The target is a DUF1579 domain-containing protein from Kaistia.

Target sequence: MRPQWPIMLCLFAGPALSATGDEQSFQNRFAGSWTGGGPVRRNAESPIIDADCAVTGDHAPNRMSISGSCRGAVVFTRDISADVTFNPATGRYTGTYVGARAGPATIVGKRNGNRVNFTMTWPKPVNGSTRARMSILNDGQGMLRIQVVSQPQANGPATTLSDLTFRKH

Starting minibinder: MNEYENLDFSEEEKEFAYAALAELVKKFPDIESLFKFLEEMLDESDDPKEKRILKYMMYELLNHPEWFEKYFQ

Here is the predicted structure of the unmutated complex.
């Protein structure tokens, strides 16, 4: 990959902005303490339970993460985490999400504005499939939202397994 | 030590169990569906404290079904 270093430094203002700079600005948004929650369900046949969650976020060059826990129905506590790395050469985020009891899921995605859209793969089935869609939205104004949607059949129903909204504190 | 036959639950554990049951009964159509859900949660849990509370909740549902029947959806 040929770097655009001289263009960014000398002659052009426009598209010479580095993807690293814009991407790093997005990744920096994750730092801090976050609390929130939202509806979760184990599968399409299970009832919706309201989760209360707290996570700590962090960042590094080409990396962002959150880690913490959720509590539902008074007594159920589960770990939640996302840890992703950005590859400037491909424009992709890759990493791991923990939020279902099926174990750590692999996530791969791309950012569009304030949102990264992922394909998710669990080591064992959740809601009848090892695959799901996930999104992480961070508006840079103290709102973070994580959604997981399962659609086991391409032309079948989609089920939102979790929809968590957090505020920065 | 094998404490699964000892039903010596603390008052705090009982309070958590009943608070959880109060929320959960509203989400299920009947005792059988809630009990099945609690069994699945028990099988999935790696937390000994959570397991104790789940066992107590299941025990109370079986021994006092009449206390809960009117709250199901």
């Amino acid at each position: 990959m040929r770097p655009q270093w001289p263009i960014m430094l000398c002659l052009f203002a426009g598209p010479a902005l580095s993807a690293t700079g814009d991407e790093q600005s997005f990744q920096n948004r994750f730092a801090g303490s976050w609390t929130g929650g939202g509806p979760v369900r184990r599968n399409a046949e299970s009832p919706i339970i309201d989760a209360d969650c707290a996570v700590t976020g962090d960042h590094a060059p080409n990396r962002m993460s959150i880690s913490g826990s959720c509590r539902g129905a008074v007594v159920f506590t589960r770990d939640i985490s996302a840890d992703v790395t950005f590859n400037p050469a491909t424009g992709r985020y890759t990493g791991t999400y923990v939020g279902a009891r099926a174990g750590p899921a692999t996530i791969v995605g791309k950012r569009n504005g304030n949102r990264v859209n992922f394909t998710m793969t669990w080591p064992k089935p959740v809601n009848g499939s090892t695959r799901a869609r996930m999104s992480i939205l961070n508006d840079g104004q103290g709102m973070l939202r994580i959604q997981v949607v399962s659609q086991p059949q391409a032309n079948g129903p989609a089920t939102t397994l979790s929809d968590l909204t957090f505020r920065k504190h | 030590m094998n404490e699964y036959e000892n039903l010596d639950f603390s008052e705090e554990e009982k309070e958590f169990a009943y608070a959880a049951l109060a929320e959960l009964v509203k989400k299920f159509p009947d005792i059988e569906s809630l009990f099945k859900f609690l069994e699945e949660m028990l099988d999935e849990s790696d937390d000994p404290k959570e397991k104790r509370i789940l066992k107590y909740m299941m025990y109370e549902l079986l021994n006092h079904p009449e206390w809960f029947e009117k709250y199901f959806q």

All structures and binding effects here are computed predictions; none has been measured.

If we introduce F28A and E44D, should we expect the binder to improve? Its loop residue Phe28 rests on the target's Pro47, while Glu44, in helix 2, forms salt bridges with the target's Arg42 and Arg101. Yes, improvement is expected, and this mutant becomes the parent for further mutations. Ala28 only grazes Pro47, and Asp44 keeps the Arg42 bridge while still lying against Arg101. The binder's Phe37 now reaches Pro47, and its Lys27 trades a backbone hydrogen bond to the target's Ile48 for a salt bridge with the target's Asp50. Removing the ring may let helix 2 settle closer, though either mutation could be responsible.

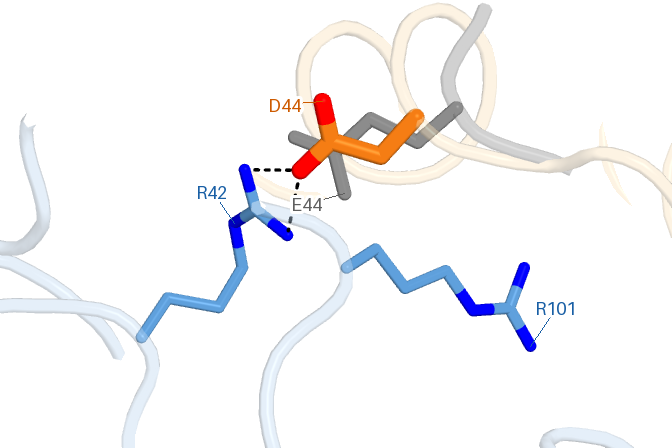
E44D beside the target's Arg42 and Arg101, with the old side chain gray, the new one orange and target residues blue. Each close-up shows one of several predicted models, with close polar atoms joined by dashes; some don't hold up in repeat predictions, and the text doesn't count them.

Do K27L and M57W make this a weaker binder? Lys27, in helix 1, touches the target's Ile49 and pairs with its Asp50; Met57, in helix 3, lies against the target's Phe76. Yes, it is predicted to be far weaker, and the parent stays. No reliable pose emerges, so any explanation is a guess, but tryptophan may be too large for the space beside Phe76.

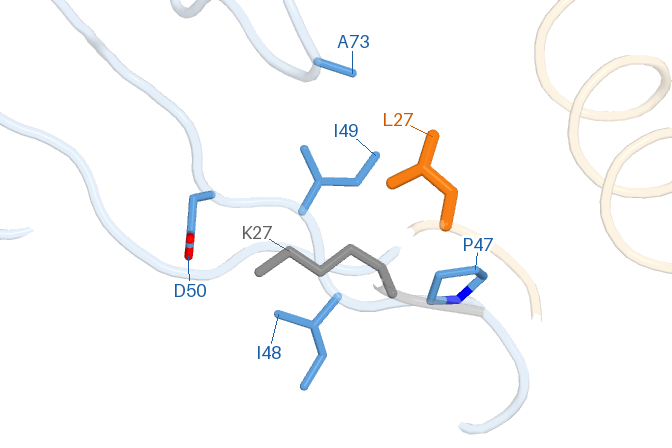
K27L near the target's Pro47, Ile49 and Asp50.

Imagine a mutant that differs from the parent only by K36T and F37H, both in helix 2. How would its affinity compare? Lys36 pairs with the target's Glu45, and Phe37 nestles among the target's Arg42, Pro47, Ile49 and Phe76. Predicted affinity is much lower, so both mutations are dropped. The model cannot place the binder with confidence. A smaller, polar histidine plausibly suits that largely greasy patch poorly, although the lysine's charge is lost too.

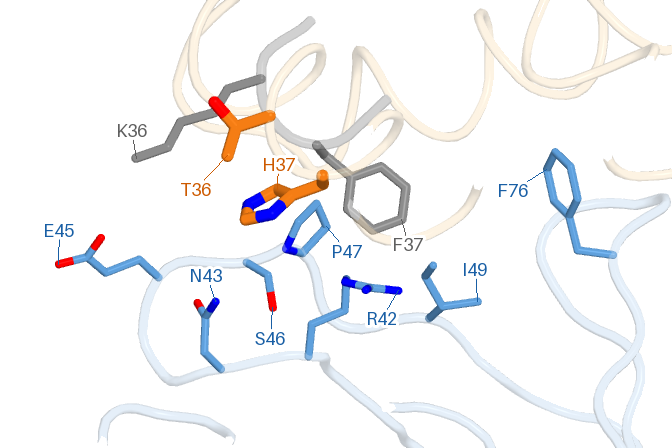
F37H and K36T with the target's Arg42, Glu45, Pro47, Ile49 and Phe76.

Would a mutant with K27F and E50W beat the parent? Lys27 contacts the target's Ile49 and Asp50, while the binder's Glu50, in helix 3, leans on the target's Phe76 and pairs with its Arg101. Probably not; it is predicted to fall far short. There is no trustworthy pose to inspect. Swapping two charged side chains for large rings removes their salt bridges and may crowd the interface.

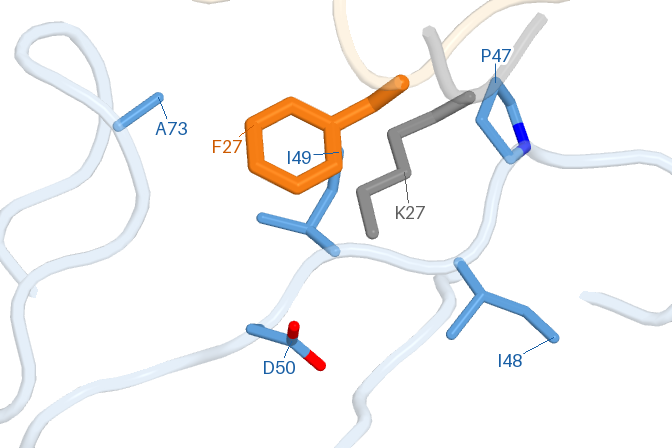
K27F near the target's Pro47, Ile49 and Asp50.

Should we expect an improvement from E40D and D44I? Glu40 and Asp44 sit a turn apart on helix 2, both bridging to the target's Arg42, and Asp44 also touches its Arg101. No, expect a steep decline. Both new side chains scarcely reach the arginines, and the binder's Lys36 loses its bridge to the target's Glu45. With one acid shortened and the other made hydrophobic, Arg42 is probably left without a good partner.

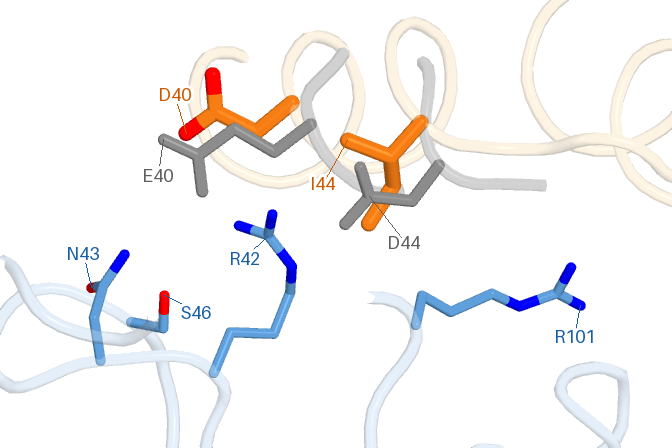
D44I and E40D with the target's Arg42 and Arg101.

Might F16L and P29K weaken binding? Phe16, in helix 1, sits against the target's Val75, and the loop residue Pro29 has no lasting contact with the target. Not weaker; the prediction is stronger, in fact, and this is the new parent. Leu16 just brushes the target's Val74 and Val75, Lys29 makes no steady contact, and the binder's Lys36 loses its salt bridge. These contacts do not explain the gain.

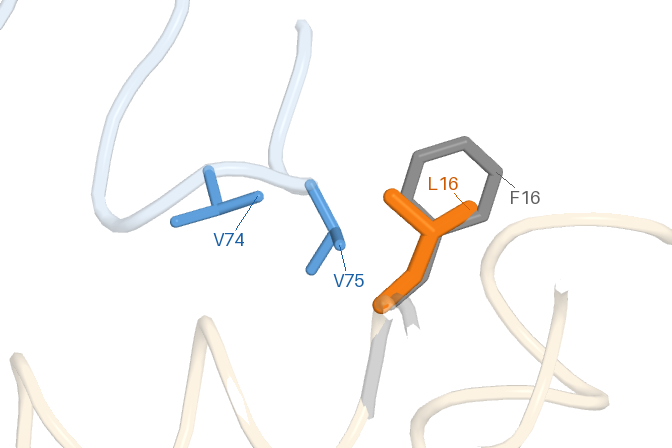
F16L beside the target's Val74 and Val75.

How would affinity compare with L16F and E40W? Leu16 skims the target's Val74 and Val75, and Glu40 pairs with its Arg42. It is modelled as much lower than the parent's. The restored Phe16 meets Val75 again, and Trp40 lies against Arg42 without offering it a charge. The binder's Phe37 and Met41 both lose Arg42, and its Ala20 slides from Val75 to the target's Phe76. Earlier parents tolerated Phe16, so the bulky tryptophan is the likelier disruption.

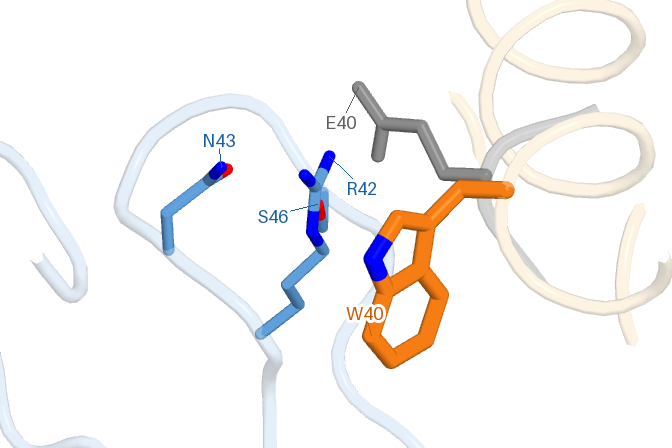
E40W near the target's Arg42, Asn43 and Ser46.

Assuming L16Y and E40Q were built together, would they outdo the parent? The mutations replace the same light touch on the target's valines and the same salt bridge to its Arg42. Probably not; the mutant is predicted to fall short. Tyr16 hardly touches the valines either. Gln40 hydrogen-bonds to Arg42, but the binder's Met41 loses contact with that arginine. A neutral amide may be a poorer partner for it, though the tyrosine could share the blame.

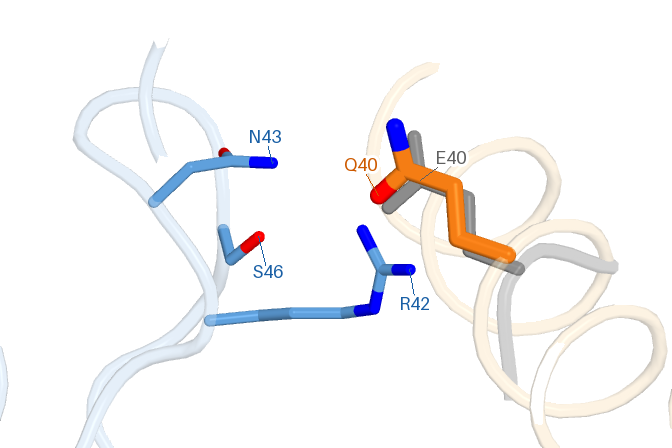
E40Q near the target's Arg42, Asn43 and Ser46.

If we introduce A20W and A28L, should the binder improve? Ala20, in helix 1, fits against the target's Val75, and Ala28 grazes its Pro47. No, expect a large decline. Trp20 reaches the target's Val75 and Phe76, and Leu28 its Pro47 and Ile49, but the whole binder shifts. Despite new polar contacts, its Ala19 leaves the target's Val74 and its Phe37 leaves Arg42. The added bulk seems to push the binder out of its seat.

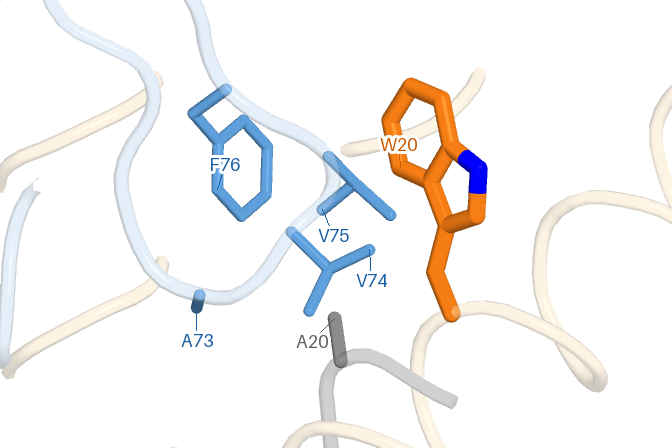
A20W with the target's Ala73, Val74, Val75 and Phe76.

Would A19M and F72K make for a weaker binder? Ala19, in helix 1, touches the target's Val74, while Phe72, near the binder's C-terminus, has no steady contact. Not weaker, just about equivalent in the prediction, so the parent is kept. Met19 touches the same valine and Lys72 stays clear of the target. Position 19 apparently has room for a longer side chain but little use for it.

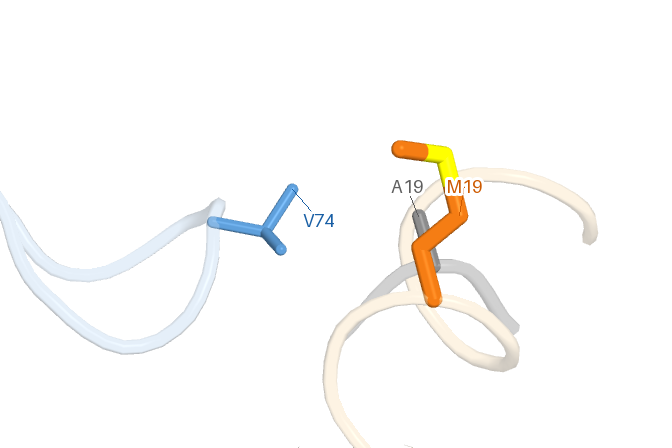
A19M beside the target's Val74.

Picture the parent with E40G and D46E. Where would its affinity land? Glu40 bridges to the target's Arg42, and the loop residue Asp46 to its Arg101. Predicted affinity is roughly unchanged, and neither mutation is kept. Gly40 hydrogen-bonds to Arg42 through its backbone, while Glu46 makes no lasting contact. The Glu40 salt bridge is therefore not indispensable. Perhaps glycine lets the arginine approach the backbone as larger replacements cannot, with the binder's Asp44 still supplying charge.

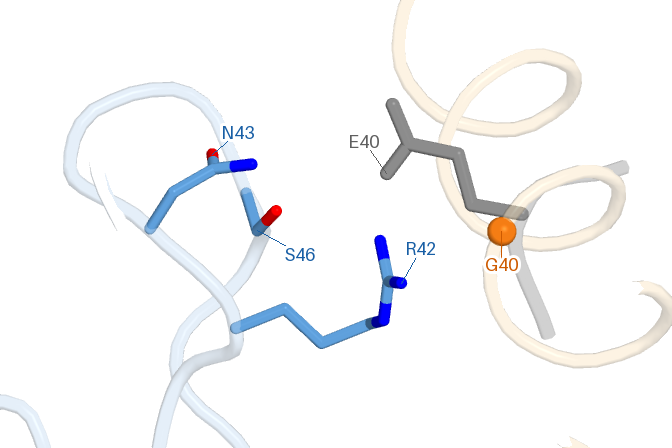
E40G near the target's Arg42, Asn43 and Ser46.

Would a mutant carrying K27A and L54I beat the parent? Lys27 pairs with the target's Asp50, and Leu54, in helix 3, packs against its Phe76. Most likely, yes: it is predicted to bind better and becomes the parent. Ala27 gives up the salt bridge and lightly touches the target's Pro47, Ile48 and Ile49, while Ile54 stays on Phe76. A small residue may fit this edge better, or isoleucine may meet the ring more snugly; the two effects cannot be separated.

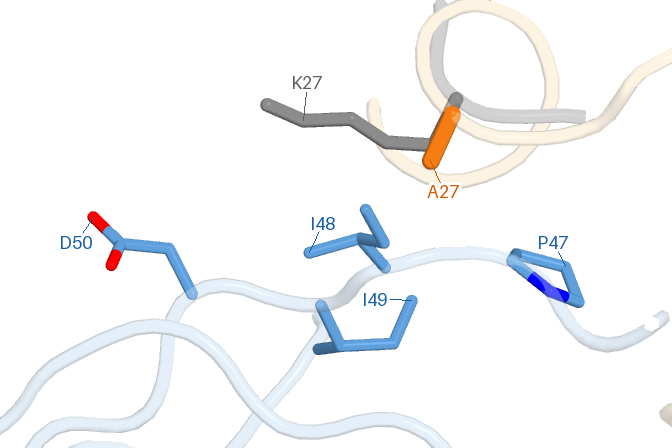
K27A with the target's Pro47, Ile48, Ile49 and Asp50.

Can we expect E50H and I54L to improve the binder? Its Glu50 now packs on the target's Phe76, hydrogen-bonds to the backbone of Thr77 and bridges to Arg78; its Ile54 also touches Phe76. No, expect a sharp decline. His50 and Leu54 both move onto the target's Val75, and the binder's Leu24 loses Phe76 as well. Leu54 served in earlier parents, which points to the glutamate as the likely anchor holding the helices in register along this strand.

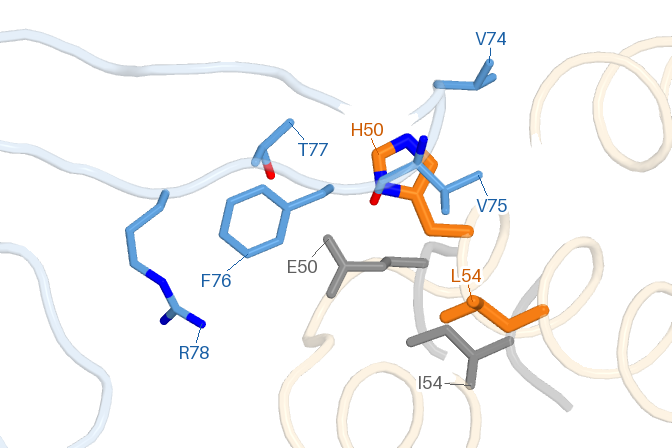
E50H and I54L with the target's Val75, Phe76, Thr77 and Arg78.

Do A20E and F37L weaken the binder? Ala20 sits against the target's Val75, and Phe37 against its Arg42, Pro47 and Phe76. Yes, the predicted loss is large, and no dependable pose is found. Glutamate would press a charge against a hydrophobic valine, and leucine may not span the surface that the ring covers. Either could be enough.

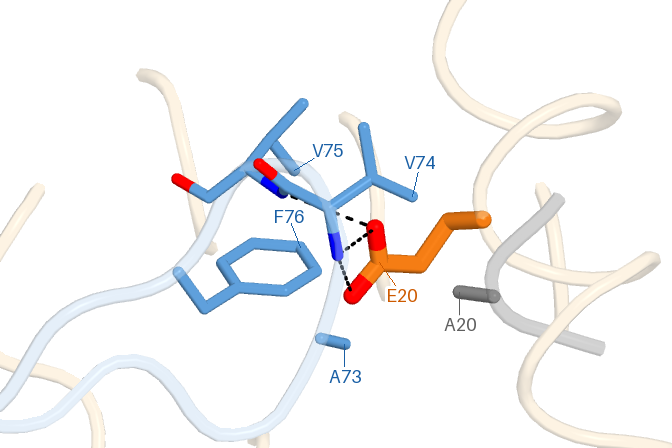
A20E near the target's Ala73, Val74, Val75 and Phe76.

How would a version with N63D and Y71V compare? Neither Asn63, in helix 3, nor Tyr71, in helix 4, is in steady contact with the target. Its computed affinity is comparable, and the parent stands. The replacements make no lasting contact either, which probably explains why so little changes.

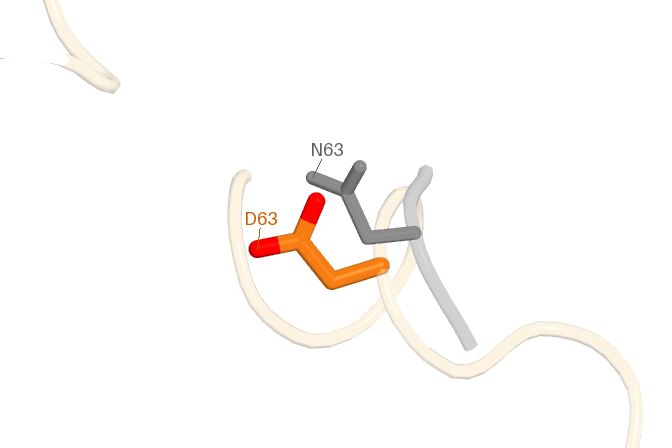
N63D, with no target residue close enough to be drawn.

If E23I and V25I were made in helix 1, would the mutant beat the parent? Glu23 only brushes the target's Ala73 and Val74, and Val25 has no steady contact. Probably not; they are predicted to be even, so the parent remains. Ile23 packs against Ala73, Ile25 stays off the target, and the binder's Leu24 picks up the target's Ile49. Extra hydrophobic contact at this rim seems to buy little.

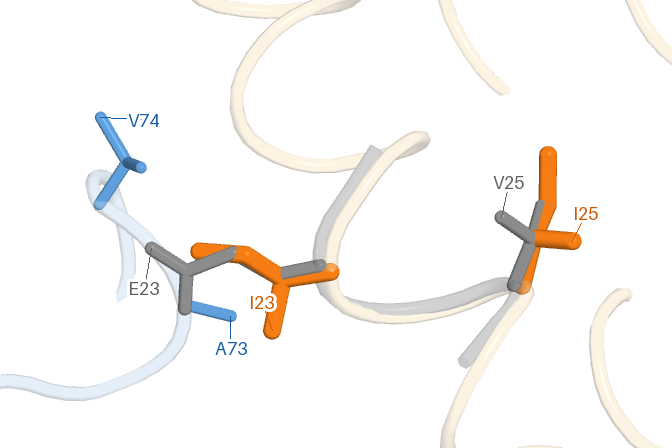
E23I and V25I with the target's Ala73 and Val74.

Should we expect L24Y and E50Y to improve things? Leu24, in helix 1, lies against the target's Ala73 and Phe76, and the binder's Glu50 engages the target's Phe76, Thr77 and Arg78. No, expect a large decline, with no convincing pose. Two tyrosines may crowd Phe76, and Arg78 would lose its acidic partner.

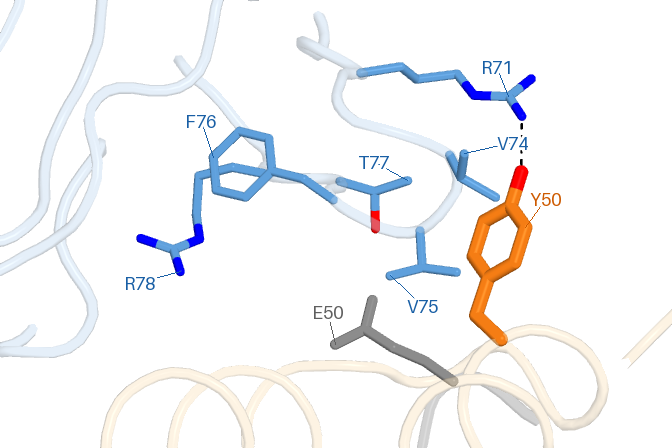
E50Y with the target's Val75, Phe76, Thr77 and Arg78.

The best design overall carries F16L, K27A, F28A, P29K, E44D and L54I. It is predicted to bind far better than the starting minibinder, with a confidently modelled interface.

Final sequence: MNEYENLDFSEEEKELAYAALAELVKAAKDIESLFKFLEEMLDDSDDPKEKRIIKYMMYELLNHPEWFEKYFQ

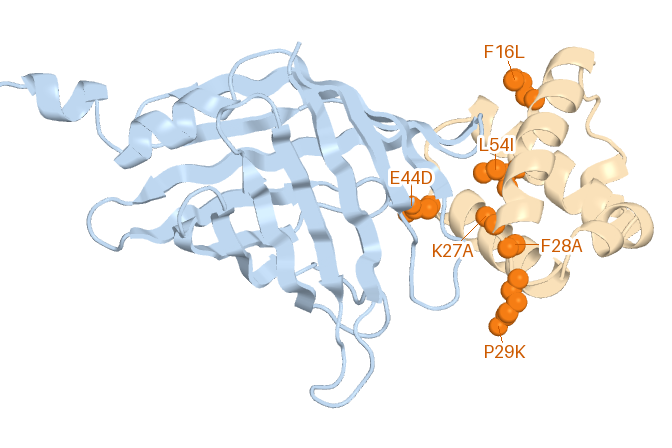
The final complex, with the target pale blue, the binder pale orange and side chains that differ from the start as orange spheres.

The predictions favor a close hydrophobic fit around the target's Ala73 to Phe76. The binder's Leu24, Phe37, Met41 and Ile54 surround Phe76, with the Phe37 ring also reaching the target's Pro47 and Arg42. The binder's Ala20 and Ile53 cover Val75, and its Ala19, where methionine is also tolerated, meets Val74.

They also favor acids facing the target's arginines: Glu50 for Arg78 and the Thr77 backbone, and Asp44 with Glu40 for Arg42, although glycine can stand in at position 40. Alanines at binder positions 27 and 28 and leucine at 16 accompany predicted gains, so more contact is not always better.

Since every mutation was tried in a pair, the warnings are inferences. The models suggest avoiding bulk or charge at binder position 20, large rings at 24, 40 and 57, replacing Phe37 or Glu50, and disrupting both acids at Arg42 together.